# Designing a minibinder against an RxLR effector protein

A loop tyrosine, joined by phenylalanines from nearby helices, gives this site on an RxLR effector protein its aromatic character. A 64-residue minibinder lays its first helix across these rings and its third strand alongside a target loop. All structures and outcomes here are computed predictions, not laboratory measurements.

Target sequence: MSVLKRLIGSNTSKPKHPIAPGAQDFIDGKKDTLTFADVDPEGAALFQGFQKAMVLKKEGKFREAETLLLKSTNPSSIYKGHYKELFKIWRKHNRDELKANKFEDVESRVLNMIRLDEEMIKTMLLYWGGQQKRKLPSDYFDKDRNILISDAKALKKAAESLGNKNNVVLAEKLLKKFKTL

Starting binder: MWRHKFRVEIDGEIYYISVIAPDKLKTAEELKAIFYEVLDFLRDLGLVPEKVELVLVEEDEDLN

The two are predicted to dock like this:
């Protein structure tokens, strides 16, 4: 239980995050609608960054979108959508850069994706498995397994090309791990 | 059962999504959680909303 306190709700009698005034007004019947900013102003601000990044992505401005998505993600969030879109852009960069024999950023992106994905999965499992009765979609991890194998292959190729032997070993360990999931 | 009805704007079109619960949700943390459930649902469908608002909370006996 103590491990789950930060993700799902507090065991404390007074929340560390006081109720936003708009949320209380809705609860009291003083306003007819409740916005995302009313319940989570910080999360709403991050979501605005996400929305802008998606516009930039549609315009083909993938580097600008990447920067904004990175600023807008929060590993402690129960929200996997931000990571999903950031990783799609990073995988596009990786594919393009591998074809162009450019390896420096590919290695870094894969290492960051692995770390962030593990943190996001932990957050999701703690929230949904520890507090909520809802279950994840039945195919949630199947797609992630194949994607993880693809990422590890990209890491291996980039690390081999850069001469980064420790990261080659890491990539090989990850491939063995993900193929046995 | 209680319906918590969201108005969602996607590409200029209006949609309604409901989160059904056995009790009326009354705390900011409960309300926050169902916002994230709606956002997560839309993301899994590949949809990026422009606006998400909770616009109606009502008891719906037909959902029992």
């Amino acid at each position: 239980m103590s491990v789950l306190k930060r993700l799902i709700g507090s065991n404390t009698s007074k929340p560390k995050h006081p109720i936003a005034p708009g949320a209380q007004d809705f609860i009291d019947g003083k306003k007819d609608t409740l916005t995302f900013a009313d319940v989570d102003p910080e999360g709403a601000a991050l979501f605005q960054g996400f929305q802008k990044a998606m516009v930039l992505k549609k315009e083909g401005k993938f580097r600008e979108a990447e920067t904004l998505l990175l600023k807008s993600t929060n590993p402690s969030s129960i929200y996997k959508g931000h990571y999903k879109e950031l990783f799609k852009i990073w995988r596009k960069h990786n594919r393009d850069e591998l074809k162009a024999n450019k390896f420096e950023d590919v290695e870094s992106r894969v290492l960051n994706m692995i770390r962030l994905d593990e943190e996001m999965i932990k957050t999701m499992l703690l929230y949904w498995g520890g507090q909520q009765k809802r279950k994840l979609p039945s195919d949630y991890f199947d797609k992630d397994r194949n994607i993880l194998i693809s990422d590890a292959k990209a890491l291996k190729k980039a690390a081999e090309s850069l001469g980064n032997k420790n990261n080659v070993v890491l990539a090989e360990k990850l491939l063995k791990k993900f193929k046995t999931l | 059962m209680w319906r918590h009805k969201f108005r969602v704007e996607i590409d200029g079109e209006i949609y309604y999504i409901s989160v059904i619960a056995p009790d009326k949700l009354k705390t900011a943390e409960e309300l926050k959680a169902i916002f994230y459930e709606v956002l997560d649902f839309l993301r899994d469908l590949g949809l990026v909303p422009e606006k998400v608002e909770l616009v109606l909370v009502e008891e719906d006996e037909d959902l029992n």

Each mutant is made from and compared with the baseline, the best design so far. Mutations always refer to the binder.

## The helix across the aromatic patch

Problem: Binder Tyr36 rests against target Phe36, Ile78 and the loop tyrosine, Tyr79, and hydrogen-bonds to target Asp40. What does Y36F do?

Solution: The mutation is predicted to be damaging, so tyrosine stays. Phenylalanine keeps the nonpolar neighbors, but the hydrogen bond disappears and the binder shifts. The hydroxyl probably helps hold the helix in position.

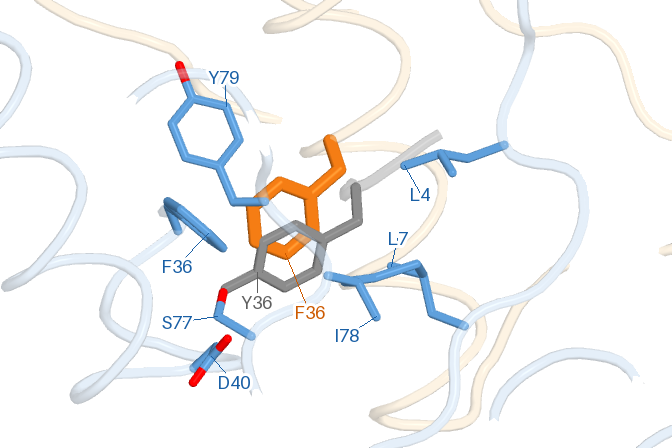
Y36F, with the old side chain in gray, the new one in orange, and target residues including Phe36, Asp40, Ile78 and Tyr79 in blue. Each close-up shows one of several predicted models, with close polar atoms joined by dashes; only those that persist from model to model count as bonds in the text.

Problem: Binder Leu39 sits among target Phe36, Phe47 and Tyr79. How does L39H fare?

Solution: A damaging effect is predicted. Histidine reaches the same rings, but its polar nitrogens likely suit these oily surroundings less well than leucine's hydrocarbon.

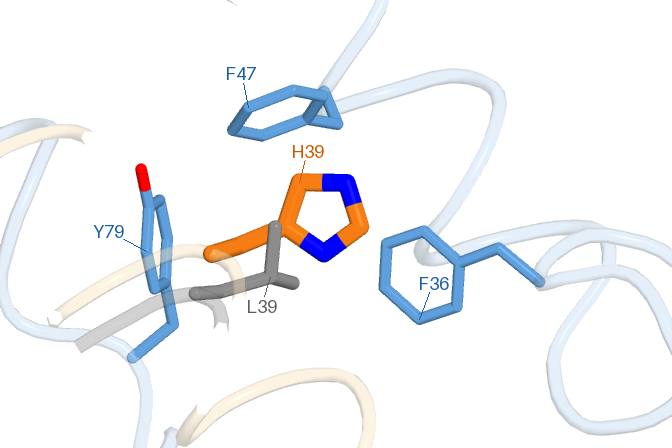
L39H among target Phe36, Phe47 and Tyr79.

Problem: L39M replaces the leucine touching those rings with a flexible, unbranched side chain. What follows?

Solution: This too is predicted to be damaging. Methionine meets target Phe36 and Phe47, but both it and binder Arg43 lose target Tyr79. Shape appears to matter as well as hydrophobicity.

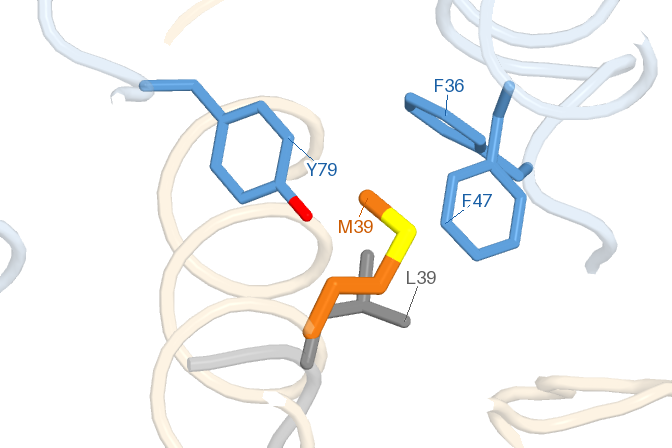
L39M beside target Phe36, Phe47 and Tyr79.

Problem: What happens when L39Q puts an amide where binder Leu39 meets the aromatic cluster?

Solution: Glutamine is predicted to be damaging. It touches the same rings, and binder Leu31 gains target Val39, but the cost of taking an amide out of water plausibly outweighs this.

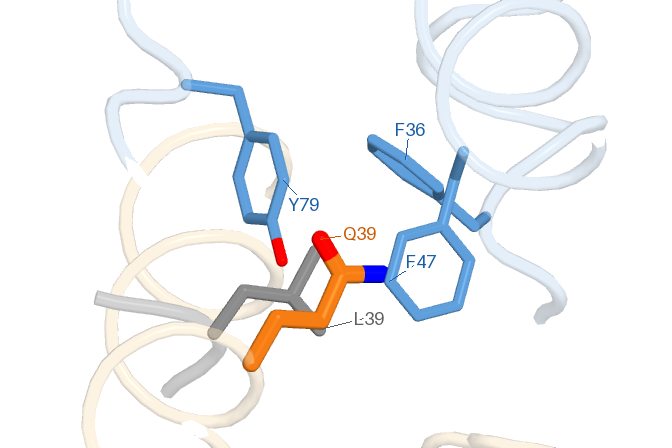
L39Q with target Phe36, Phe47 and Tyr79.

Problem: Earlier in the helix, binder Lys32 lies against target Val39 and Asp40, forming a salt bridge with the latter. What is the effect of K32V?

Solution: The mutation is predicted to be damaging. Valine retains target Val39 but loses Asp40, suggesting that this position needs the length and polarity to reach a polar partner.

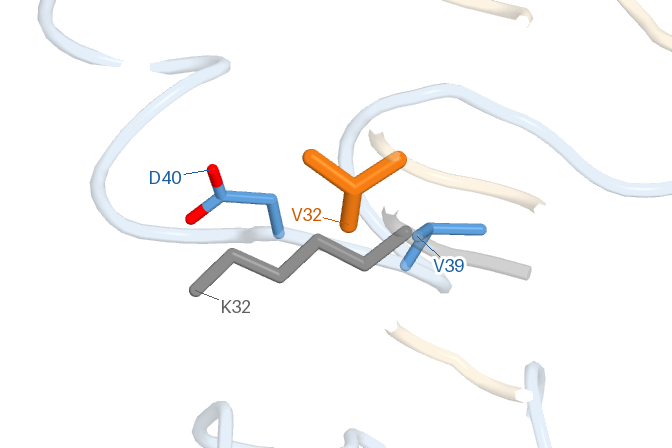
K32V near target Val39 and Asp40.

Problem: L39A trims the binder leucine between target Phe36, Phe47 and Tyr79 to a methyl group. How does the design respond?

Solution: The trimming is predicted to be damaging, and the starting design remains the baseline. Alanine no longer reaches target Phe36, and the binder settles differently. Together, the mutants at this position suggest a need for leucine's combination of bulk, branching and nonpolar surface.

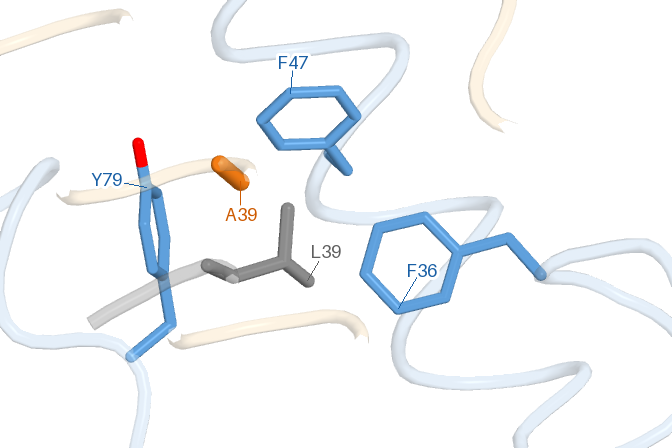
L39A amid target Phe36, Phe47 and Tyr79.

Problem: K32E reverses the charge of the binder lysine that touches target Val39 and pairs with target Asp40. What results?

Solution: The reversal is predicted to be advantageous, and this mutant becomes the baseline. Glu32 keeps both neighbors and hydrogen-bonds to target Tyr127, while binder Asp11 gains a salt bridge with target Lys58. These gains may outweigh having a like charge close to target Asp40.

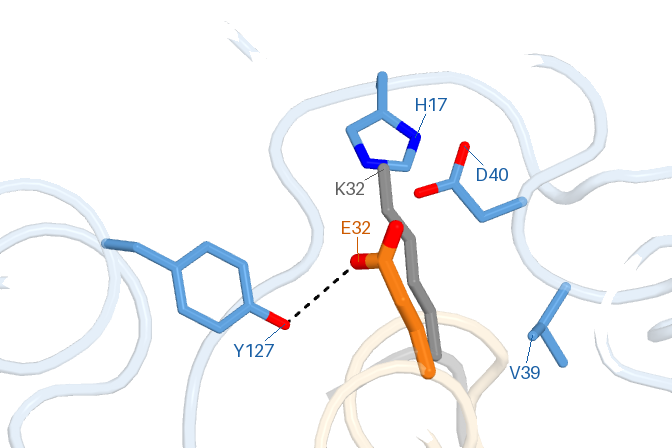
K32E with target His17, Val39, Asp40 and Tyr127.

Problem: Binder Glu32 now sits by target Val39 and Asp40 and bonds to target Tyr127. What does a positive charge do here, in E32R?

Solution: Arginine is predicted to be damaging, so glutamate stays. It forms a salt bridge with target Asp40 and touches His17, but gives up Tyr127. Since lysine and valine also lack the Tyr127 bond, that link may be what sets glutamate apart.

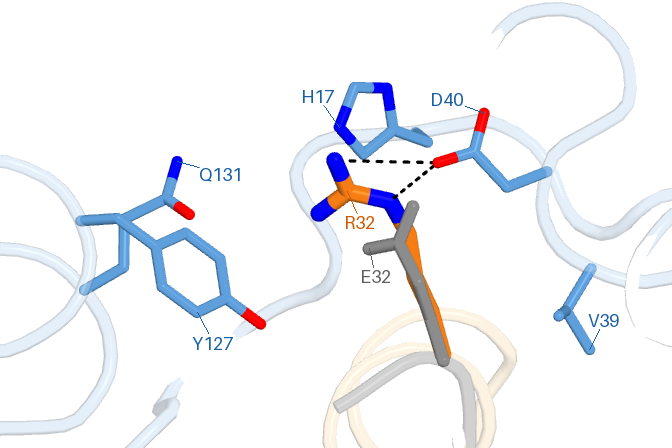
E32R near target His17, Val39, Asp40 and Tyr127.

## The helix and its polar borders

Problem: Binder Glu37 leans on target Trp128 and makes a salt bridge with target Arg134. How does E37I fare?

Solution: It is predicted to be severely damaging. Isoleucine touches target Leu7 instead. Binder Ala33 also loses target Gln132, and binder Asp40 loses its hydrogen bond to target Tyr140. The charge pair probably secures this whole flank.

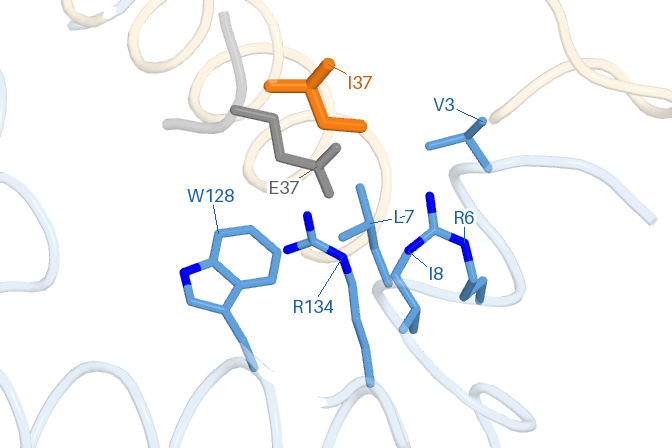
E37I with target Leu7, Trp128 and Arg134.

Problem: Toward the helix's far end, binder Arg43 contacts target Tyr79 and Lys80 in the baseline. What comes of R43H?

Solution: Histidine is predicted to be advantageous and joins Glu32 in the baseline. It keeps target Tyr79, meets Gly81 and Lys84, and hydrogen-bonds to Glu85, although binder Asp11 loses its bridge to target Lys58. A compact, mostly neutral polar ring may suit the nearby lysines better than a positive arginine.

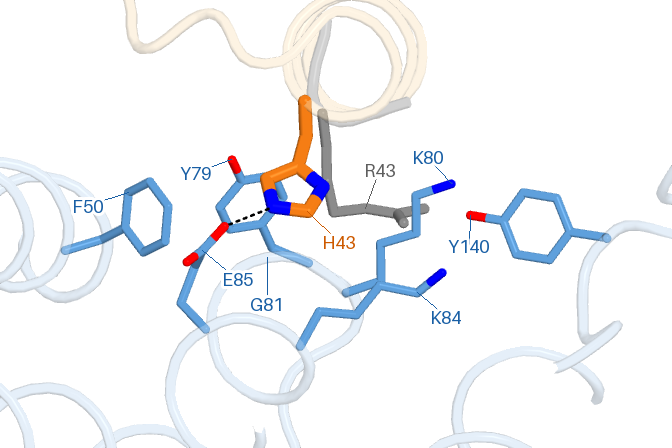
R43H among target Tyr79, Lys80, Gly81, Lys84 and Glu85.

Problem: Binder His43 nestles against target Tyr79, Gly81 and Lys84 while bonding to Glu85. What does H43I do?

Solution: A strongly damaging effect is predicted. Isoleucine contacts target Phe50 and Tyr79 but cannot bond to Glu85, and binder Leu54 loses its packing against target Phe26 and Leu34. Histidine's polar link, which arginine also lacks, seems to help seat the binder.

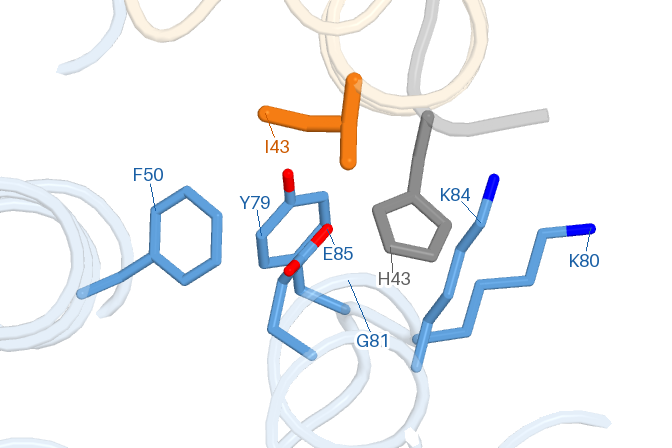
H43I near target Phe50, Tyr79, Lys84 and Glu85.

Problem: Binder Tyr36 now touches target Phe36, Ile78, Tyr79 and Trp128 and still bonds to target Asp40. What happens with Y36A?

Solution: The mutation is predicted to be highly damaging. Of those partners, alanine keeps only Ile78, and new contacts elsewhere do not compensate. Taken with Y36F, this suggests that both ring and hydroxyl contribute.

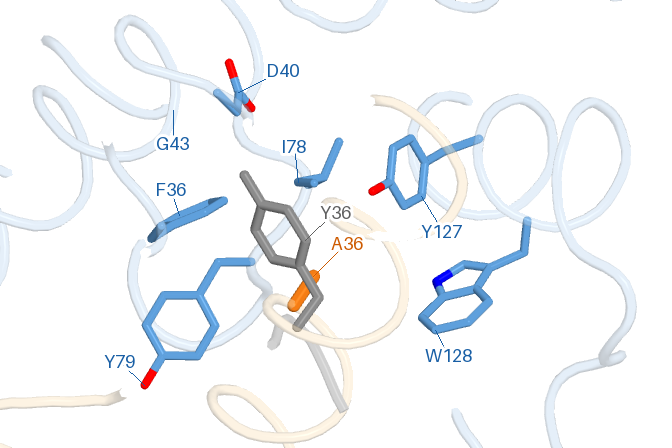
Y36A with target Phe36, Asp40, Ile78, Tyr79 and Trp128.

Problem: Binder Ile34, also on the helix, only grazes target Arg134. Does I34L make a difference?

Solution: It is predicted to be tolerated, with no clear gain, so the baseline stands. Leucine makes no lasting target contact, and there is probably little to lose at this position.

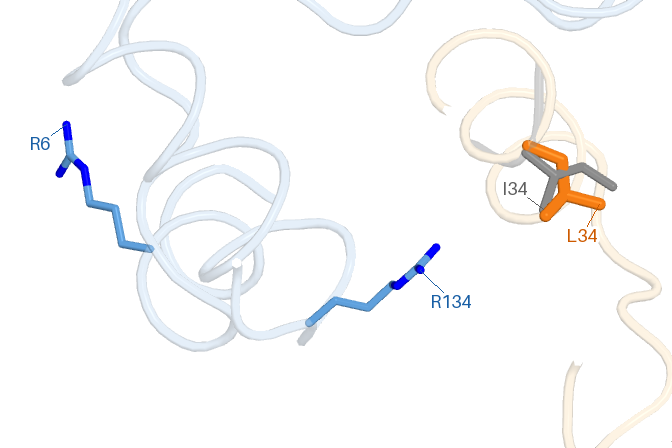
I34L near target Arg6 and Arg134.

## The strands and the loop before the helix

Problem: Binder Glu53, in the third strand, brushes target Leu34 and Thr35. What is the effect of E53P?

Solution: Proline is predicted to be very damaging. Its own contacts remain faint, but neighboring binder Leu54 stops packing against target Phe26 and Leu34. Proline restricts the backbone and lacks an amide hydrogen, so it likely distorts the strand that presents Leu54.

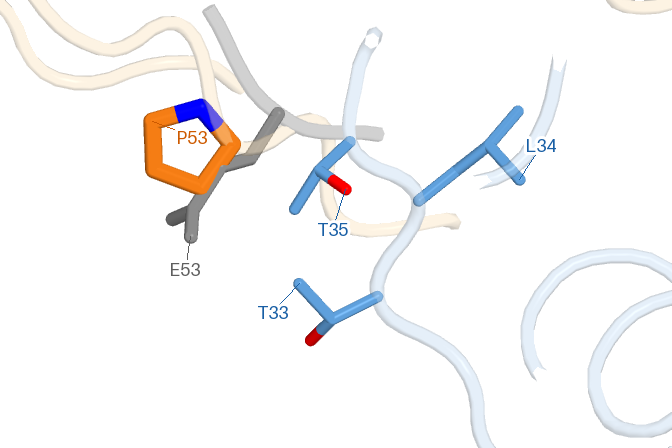
E53P beside target Thr33, Leu34 and Thr35.

Problem: Binder Ile20, in the second strand, has no persistent target partner. What does shortening it with I20V do?

Solution: The change is predicted to be tolerated but is not carried forward. Valine also stays clear of the target, which may explain the neutral result, even though binder Ala28 loses touch with target Ile19.

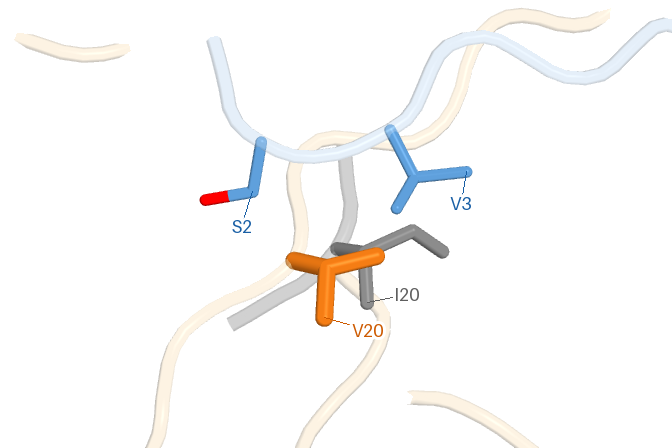
I20V with target Ser2 and Val3.

Problem: In the loop before the helix, binder Thr27 just reaches target Ile27. How does T27S fare?

Solution: Serine is predicted to be tolerated, leaving the baseline unchanged. It keeps the same glancing contact, so threonine's methyl group appears to add little.

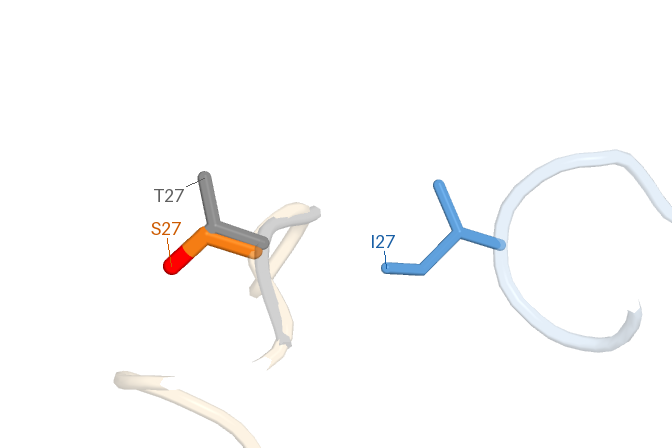
T27S next to target Ile27.

Problem: Binder Leu25, in the same loop, makes no consistent contact with the target. What follows from L25F?

Solution: The ring is predicted to be tolerated without benefit, so leucine stays. Phenylalanine skims target Arg134, probably too lightly to matter.

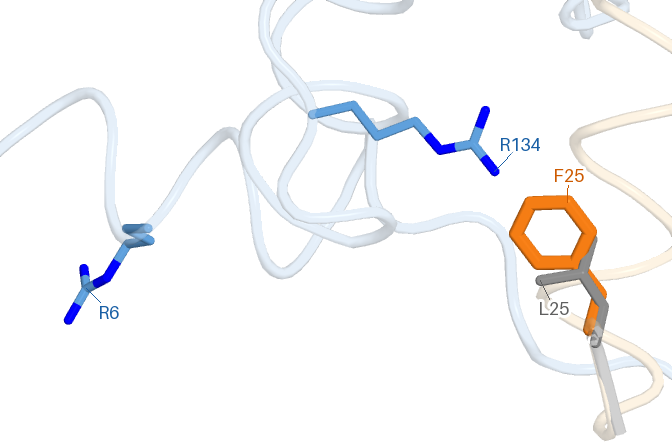
L25F near target Arg6 and Arg134.

## The whole interface

The best design carries K32E and R43H. It is predicted to be far better than the starting binder, and its interface is modelled with confidence.

Final binder: MWRHKFRVEIDGEIYYISVIAPDKLKTAEELEAIFYEVLDFLHDLGLVPEKVELVLVEEDEDLN

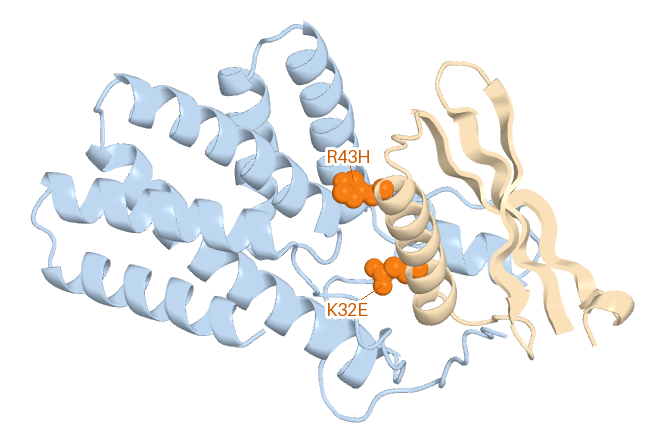
The final complex, with the target in pale blue, the binder in pale orange, and the changed side chains Glu32 and His43 as orange spheres.

The predictions favor a helix with a nonpolar center and well-placed polar groups around it. Binder Leu31 and Phe35 cover target Phe26, Leu34, Phe36 and Val39, though neither is varied here. Binder position 39 prefers leucine against target Phe36, Phe47 and Tyr79, while position 36 prefers tyrosine, with its ring among the target's aromatics and its hydroxyl bonded to target Asp40.

Around that center, the favored binder residues are Glu32 for target Tyr127, Glu37 for target Arg134, and His43 for target Glu85. In the third strand, binder Leu54 adds nonpolar packing and a backbone hydrogen bond with target Leu34.

The predictions argue against polar, unbranched or tiny replacements for binder Leu39, against paring down Tyr36, against branched hydrocarbons at positions 32, 37 and 43, and against proline at 53. They also prefer glutamate at 32 to a positive residue, despite the neighboring target aspartate. Conservative mutations at binder positions 20, 25, 27 and 34 are expected to change little.